Student: The target is a DUF6074 family protein from Bradyrhizobium: MAEVLPFPIARRRDFIRKQATHAARMNPDAAVRYVERQLLAQRDAMRRRGIAESLINRELHGMTAAMYAEFLQARSVMGGA

The starting antibody Fv, numbered sequentially along each chain, is: VH: QVQLVQSGAEVKKPGASVKVSCKASGYFFGFHLLSWVRQAPGQGLEWMGVIFPGIYTKYAQKLQGRVTMTTDTSTSTAYMELRSLRSDDTAVYYCARQIADYFIVWGQGTTVTVSS VL: DIQMTQSPSSLSASVGDRVTITCRASEDIDDYLSWYQQKPGKAPKLLIYAADKLETGVPSRFSGSGSGTDFTLTISSLQPEDFATYYCQQSDDGYTFGQGTKLEIK

Tutor: All structures and binding outcomes here are computer predictions, not measurements.

Student: Does binding rise after the heavy-chain swaps HC Y56->V and HC A100->K, with the light-chain swap LC S91->W?

Tutor: No, predicted binding falls. In the starting design, our reference, HC Y56 rests on target P28 and D29, HC A100 meets target E36, and the LC S91 backbone hydrogen-bonds to target R33. The candidate has no reliable pose, so contacts cannot assign blame.

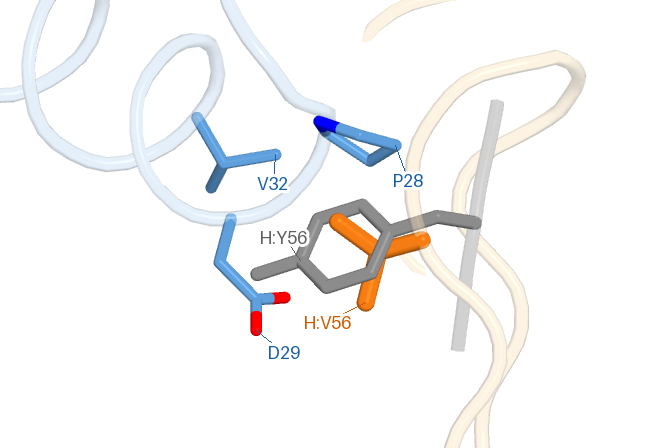
HC Y56->V beside target P28, D29 and V32, with the old side chain gray, the new orange and target residues blue. Only one of the repeated predictions is pictured each time, with dashes for its possible hydrogen bonds; the text counts only contacts that most of the models share.

Student: Is the candidate with HC Y56->R and LC Y95->K a stronger binder than the reference?

Tutor: No, it is predicted to be equivalent, so the reference stays. Arginine trades the ring's packing for a salt bridge with target D29, perhaps an even exchange. LC position 95 makes no lasting contact either way.

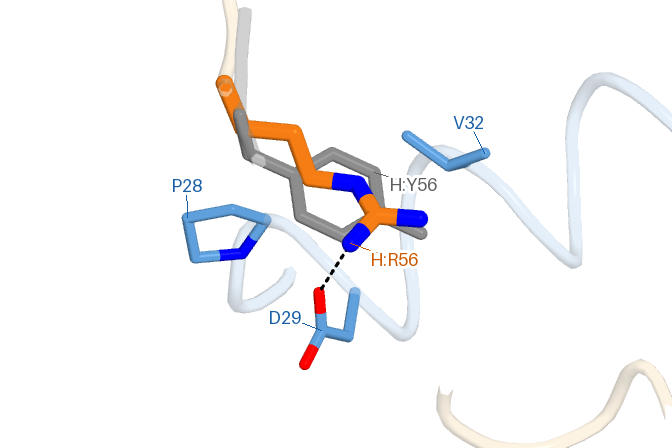
HC Y56->R beside target P28, D29 and V32.

Student: Do LC Y49->N and LC L54->K help or hurt?

Tutor: They help predicted binding, and this becomes the reference. Framework residue LC Y49 gives up packing on target L40 and hydrogen bonds to target R43 and D44, and neither new side chain holds a contact. The pose shifts, bringing HC F52 against target P28 and F71, and HC I55 against target P28. That repacking may explain the gain, but neither swap can be credited alone.

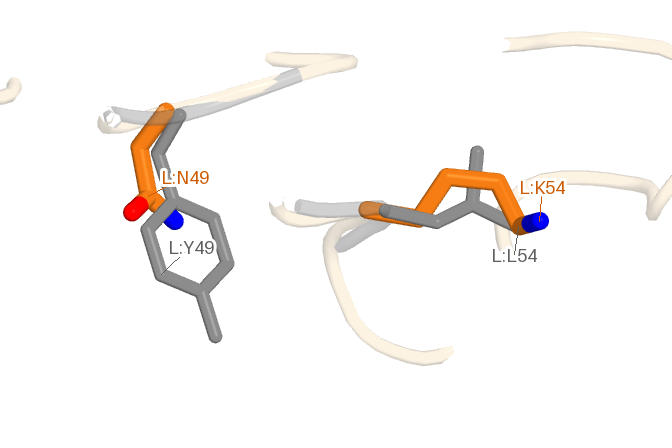
LC Y49->N and LC L54->K, with the old binder overlaid on the new pose.

Student: Does the antibody bind better with HC F28->W, HC F52->T and HC Q98->R?

Tutor: No, modelled binding is worse. HC F28 lies against target H61, T64, A65 and Y68, whereas tryptophan finds no steady contact in the shifted pose. HC T52 only grazes target V32. HC R98 gains a salt bridge with target E36, apparently too little compensation.

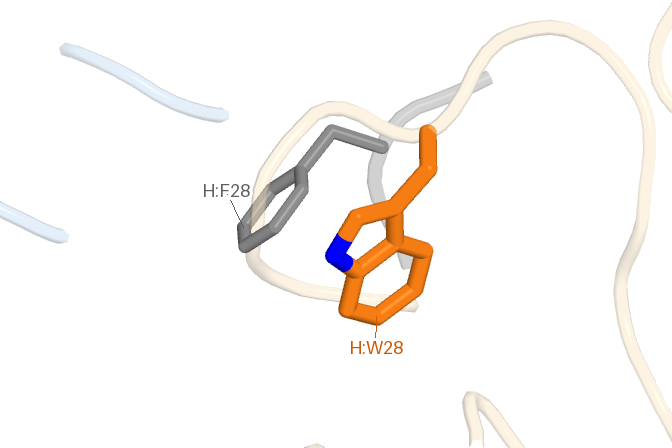
HC F28->W, with the old binder overlaid on the new pose.

Student: If HC L33->V and HC G54->W were made, would binding suffer?

Tutor: Yes, predicted binding suffers badly. HC L33 sits against target V32, and HC G54 skims target Y68. Valine may fall short and tryptophan may crowd the site, but there is no dependable pose to check.

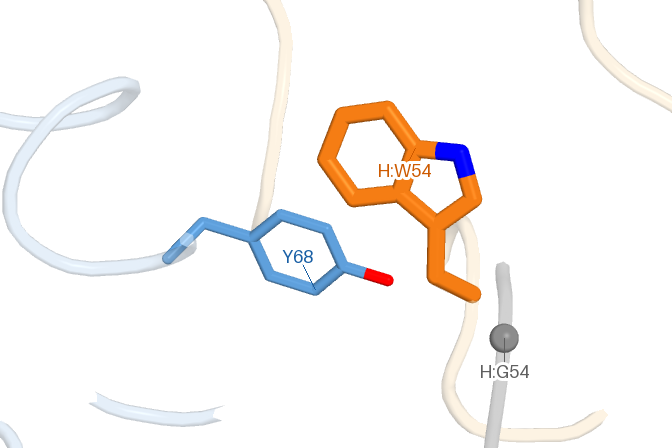
HC G54->W beside target Y68.

Student: Does binding rise after HC F28->D alone?

Tutor: No, it falls sharply in the prediction, leaving the pose uncertain. A small, charged aspartate probably cannot replace the ring lying along the target helix from H61 to Y68.

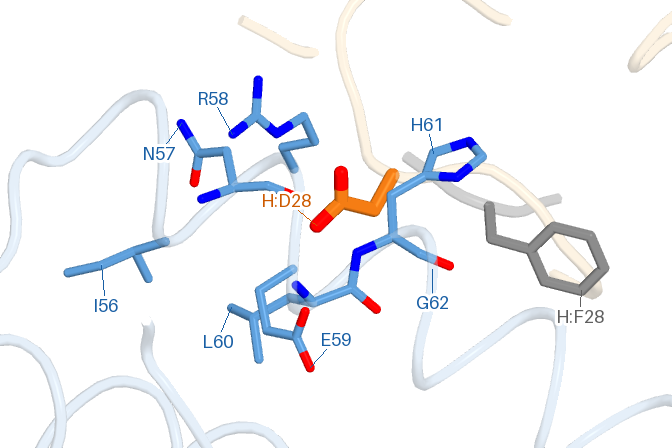
HC F28->D overlaid on the earlier pose, near target N57, R58, L60 and H61.

Student: Is the HC L33->N candidate stronger than the reference?

Tutor: No, it is predicted to be far weaker, with no settled pose. Leucine gives target V32 a hydrophobic partner, a role that polar asparagine presumably fills poorly.

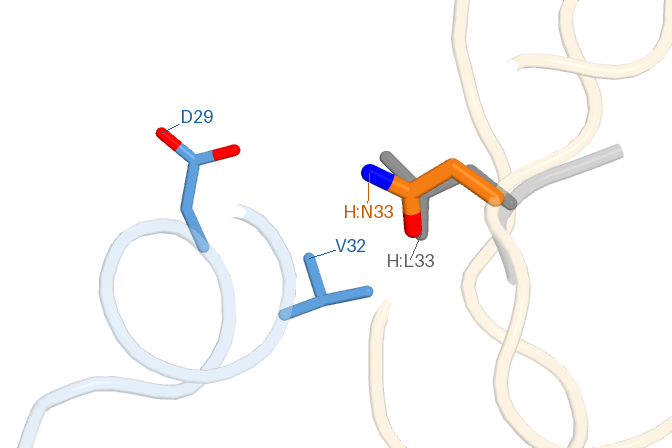
HC L33->N beside target D29 and V32.

Student: Do HC L33->M, HC P53->A and HC A100->K help or hurt?

Tutor: They hurt predicted binding greatly. In the reference, HC L33 touches target V32, while the backbones of HC P53 and HC A100 hydrogen-bond to target Y68 and E36 respectively. Each heavy-chain binding loop changes, and without a trustworthy pose the cause stays open.

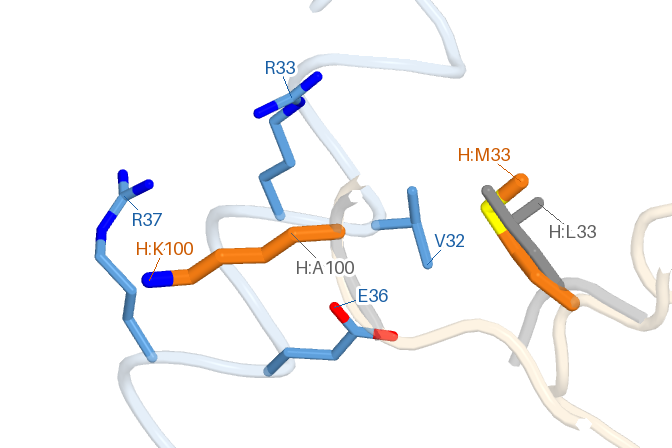
HC L33->M and HC A100->K overlaid on the earlier pose, near target V32, R33, E36 and R37.

Student: Does the antibody bind better with HC F28->I and HC Y56->E?

Tutor: No, computed binding is far worse, and the placement is uncertain. The swaps remove the ring on the target's H61 to Y68 stretch and the tyrosine that covers target P28 and hydrogen-bonds to target D29. Glutamate may also repel that aspartate.

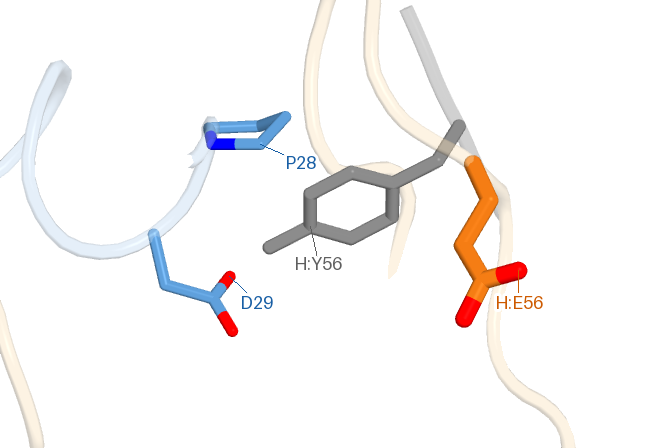
HC Y56->E overlaid on the earlier pose, near target P28 and D29.

Student: Would binding suffer with HC G30->T, HC F31->Q and HC F52->E?

Tutor: Yes, it is predicted to suffer severely. HC G30 only brushes target Y68, but HC F31 nestles against target V35, M67, Y68 and F71, and HC F52 against target P28, V32 and F71. Polar replacements probably suit this greasy surface poorly, though no reliable pose confirms it.

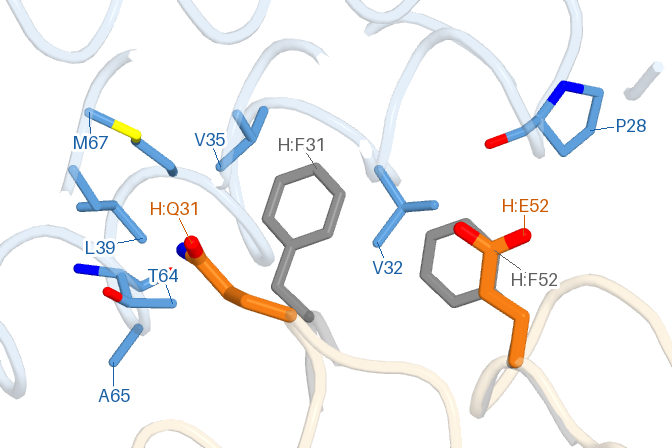
HC F31->Q and HC F52->E overlaid on the earlier pose, near target P28, V32, V35 and M67.

Student: Does binding rise after HC F52->V?

Tutor: Yes, predicted binding rises, making this the reference. Valine keeps the contact with target V32 but releases target P28 and F71. HC I55 leaves target R75 and gains target V32 and Y68, and HC H32 meets target T64, although HC D101 loses its salt bridge with target R33. A smaller hydrophobic residue may let its neighbors settle closer.

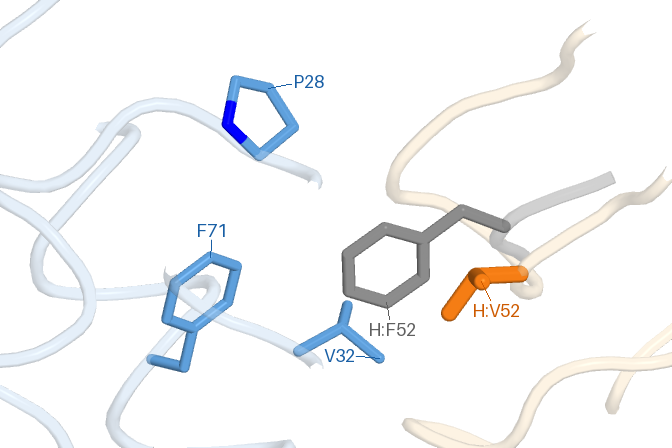
HC F52->V beside target P28, V32 and F71.

Student: Is the candidate with HC L34->I, HC I99->L and LC N49->Y stronger?

Tutor: Yes, it is predicted to be stronger and becomes the reference. Where HC I99 merely grazes target E36, leucine reaches target L39, L40, R43 and L60. The restored LC Y49 hydrogen-bonds to target R43 and D44, while HC position 34 still has no steady contact. The pose shifts: HC Y27 gains target H61, HC F31 gains target A65 and L72, and HC F28 leaves target T64, A65 and Y68. The leucine's packing and tyrosine's bonds plausibly contribute, but neither is isolated.

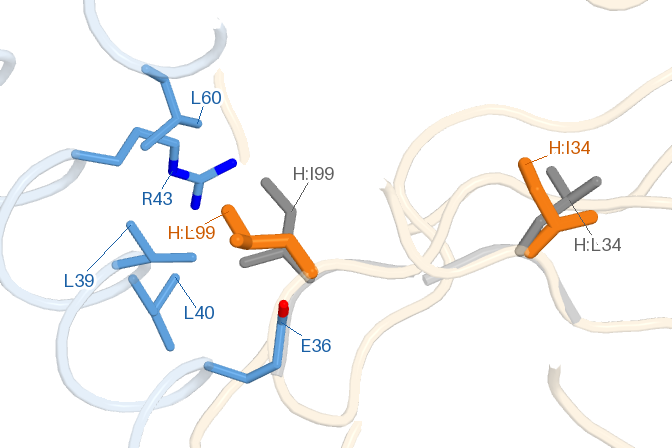
HC I99->L and HC L34->I, with the old binder overlaid on the new pose and target E36, L39, L40, R43 and L60 drawn.

Student: Do HC L33->V, LC T56->N and LC D92->E help or hurt?

Tutor: They hurt modelled binding. Valine scarcely reaches target V32 and E36, where HC L33 packs. LC N56 stays against target R47 and hydrogen-bonds to target E53, and LC position 92 still just brushes target R33. Elsewhere, HC H32 loses its hydrogen bond to target H61. The shorter valine is a plausible but unproven cause.

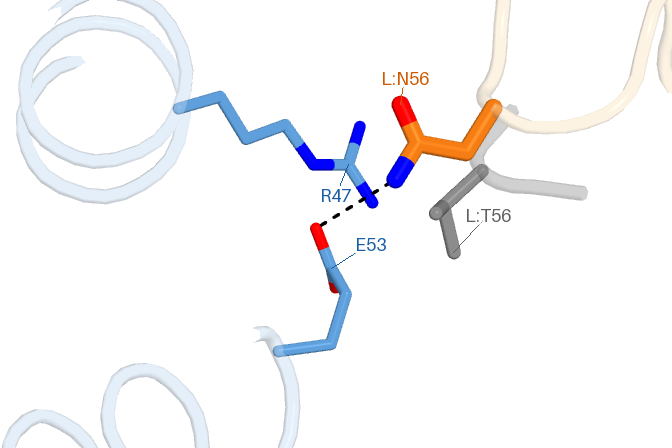
LC T56->N beside target R47 and E53.

Student: Does the antibody bind better with HC Y102->E and LC Y49->G?

Tutor: No, it is expected to bind far worse. HC Y102's packing on target L40 and LC Y49's hydrogen bonds to target R43 and D44 vanish, and the pose shifts. An earlier candidate improves without LC Y49, so that tyrosine's value may depend on its surroundings or its replacement.

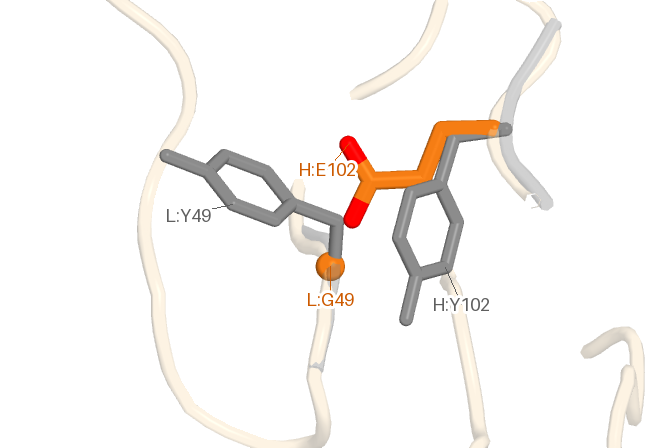
LC Y49->G and HC Y102->E, with the old binder overlaid on the new pose.

Student: If HC Y27->I, HC Y56->R and HC I104->A were made, would binding suffer?

Tutor: Yes, predicted binding suffers greatly. In a shifted pose, HC I27 lacks the contact with target H61, and HC A104 the light touch on target R43. HC R56 still meets target D29, but without tyrosine's hydrogen bond or its packing on target P28 and V32. This arginine appears tolerated earlier, so the other swaps or the changed setting may matter.

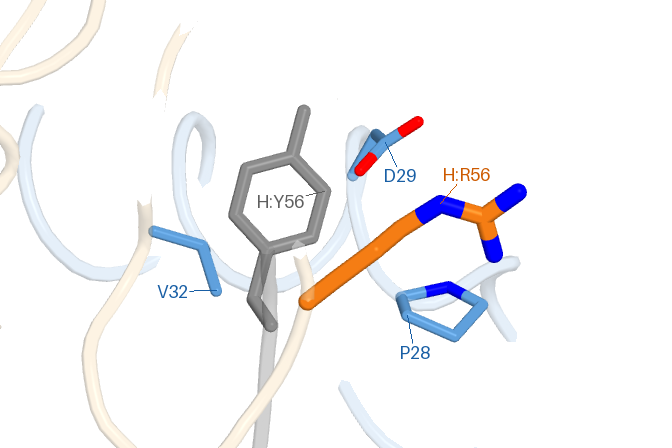
HC Y56->R beside target P28, D29 and V32.

Student: Does binding rise after HC Y102->F and LC T56->V?

Tutor: No, predicted binding stays flat, and the reference stands. Phenylalanine still covers target L40, and valine still meets target R47 and E53, though HC Y27 slips off target H61. Both hydroxyls seem dispensable when shape is preserved.

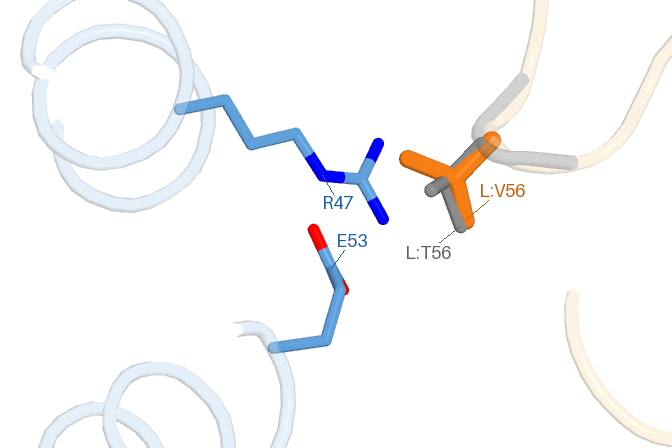
LC T56->V beside target R47 and E53.

Student: Is the HC A100->P candidate stronger?

Tutor: No, it is predicted to be much weaker. Alanine fits against target E36, R37 and L40, with a backbone hydrogen bond to that glutamate. Proline touches target R33 and E36, and its backbone bonds to target R33 instead. Its missing amide hydrogen and rigid ring could both explain the loss.

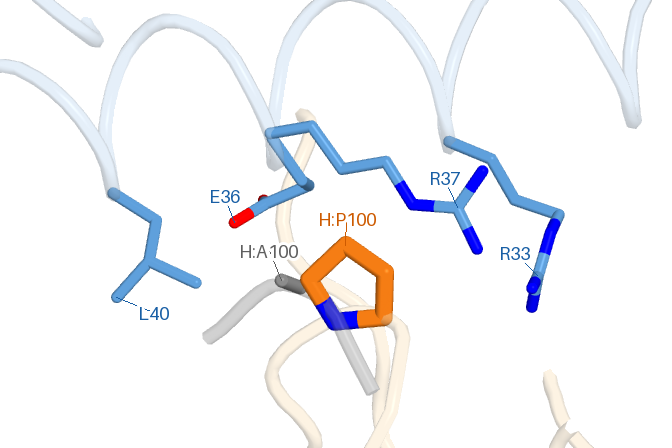
HC A100->P beside target R33, E36, R37 and L40.

Student: Does HC I104->Q help or hurt?

Tutor: It hurts predicted binding. Both side chains only skim target R43, so the contacts do not explain why.

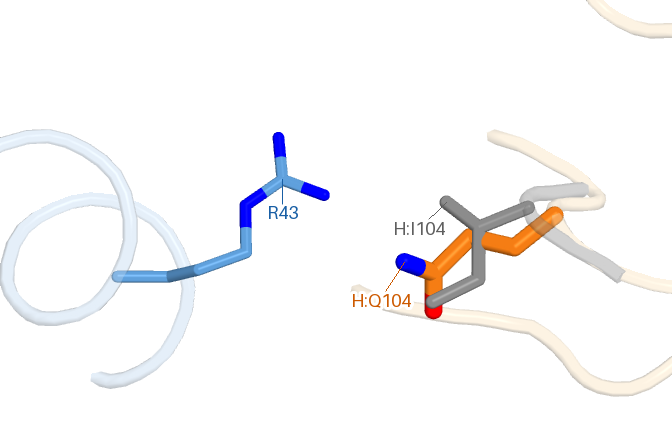
HC I104->Q beside target R43.

Student: Which design comes out best?

Tutor: The one carrying HC L34->I, HC F52->V, HC I99->L and LC L54->K, with LC Y49 restored. It has a confidently modelled interface and is predicted to bind far better than the start: VH: QVQLVQSGAEVKKPGASVKVSCKASGYFFGFHLISWVRQAPGQGLEWMGVIVPGIYTKYAQKLQGRVTMTTDTSTSTAYMELRSLRSDDTAVYYCARQLADYFIVWGQGTTVTVSS VL: DIQMTQSPSSLSASVGDRVTITCRASEDIDDYLSWYQQKPGKAPKLLIYAADKKETGVPSRFSGSGSGTDFTLTISSLQPEDFATYYCQQSDDGYTFGQGTKLEIK

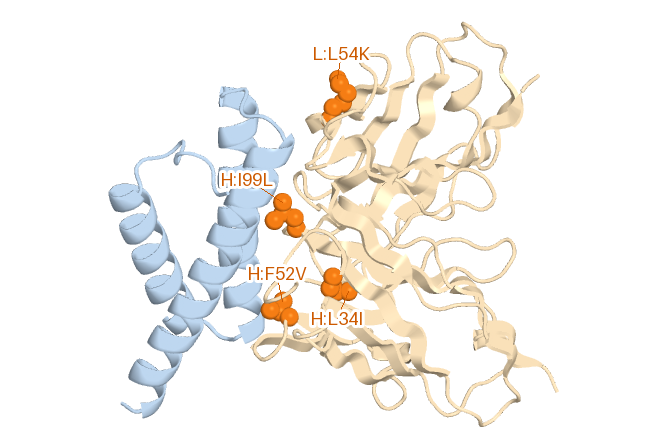
The final complex, with the target pale blue, the binder pale orange and side chains that differ from the start as orange spheres.

Student: What does this target want from a binder?

Tutor: The predictions favor hydrophobic packing along its helices. That means aromatic HC Y27, F28, F31 and H32 along the target's H61 to L72 stretch, with HC I55 alongside, and HC L33 on target V32. Around target L40, they favor HC L99, a ring at HC position 102, and small HC A100 with its backbone free to bond to target E36. At HC position 52, valine is preferred to phenylalanine.

Polar partners complete the modelled interface: HC Y56 and HC K58 for target D29, the LC S91 backbone for target R33, LC Y32 for target R37, LC Y49 for target R43 and D44, and LC E55 for target R43 and R47.

Single swaps argue against HC D28, HC N33, HC P100 and HC Q104. Combined swaps suggest, less surely, avoiding a shorter HC residue 33, lysine at HC position 100, and polar replacements for the hydrophobic contacts at HC positions 31, 52 and 102.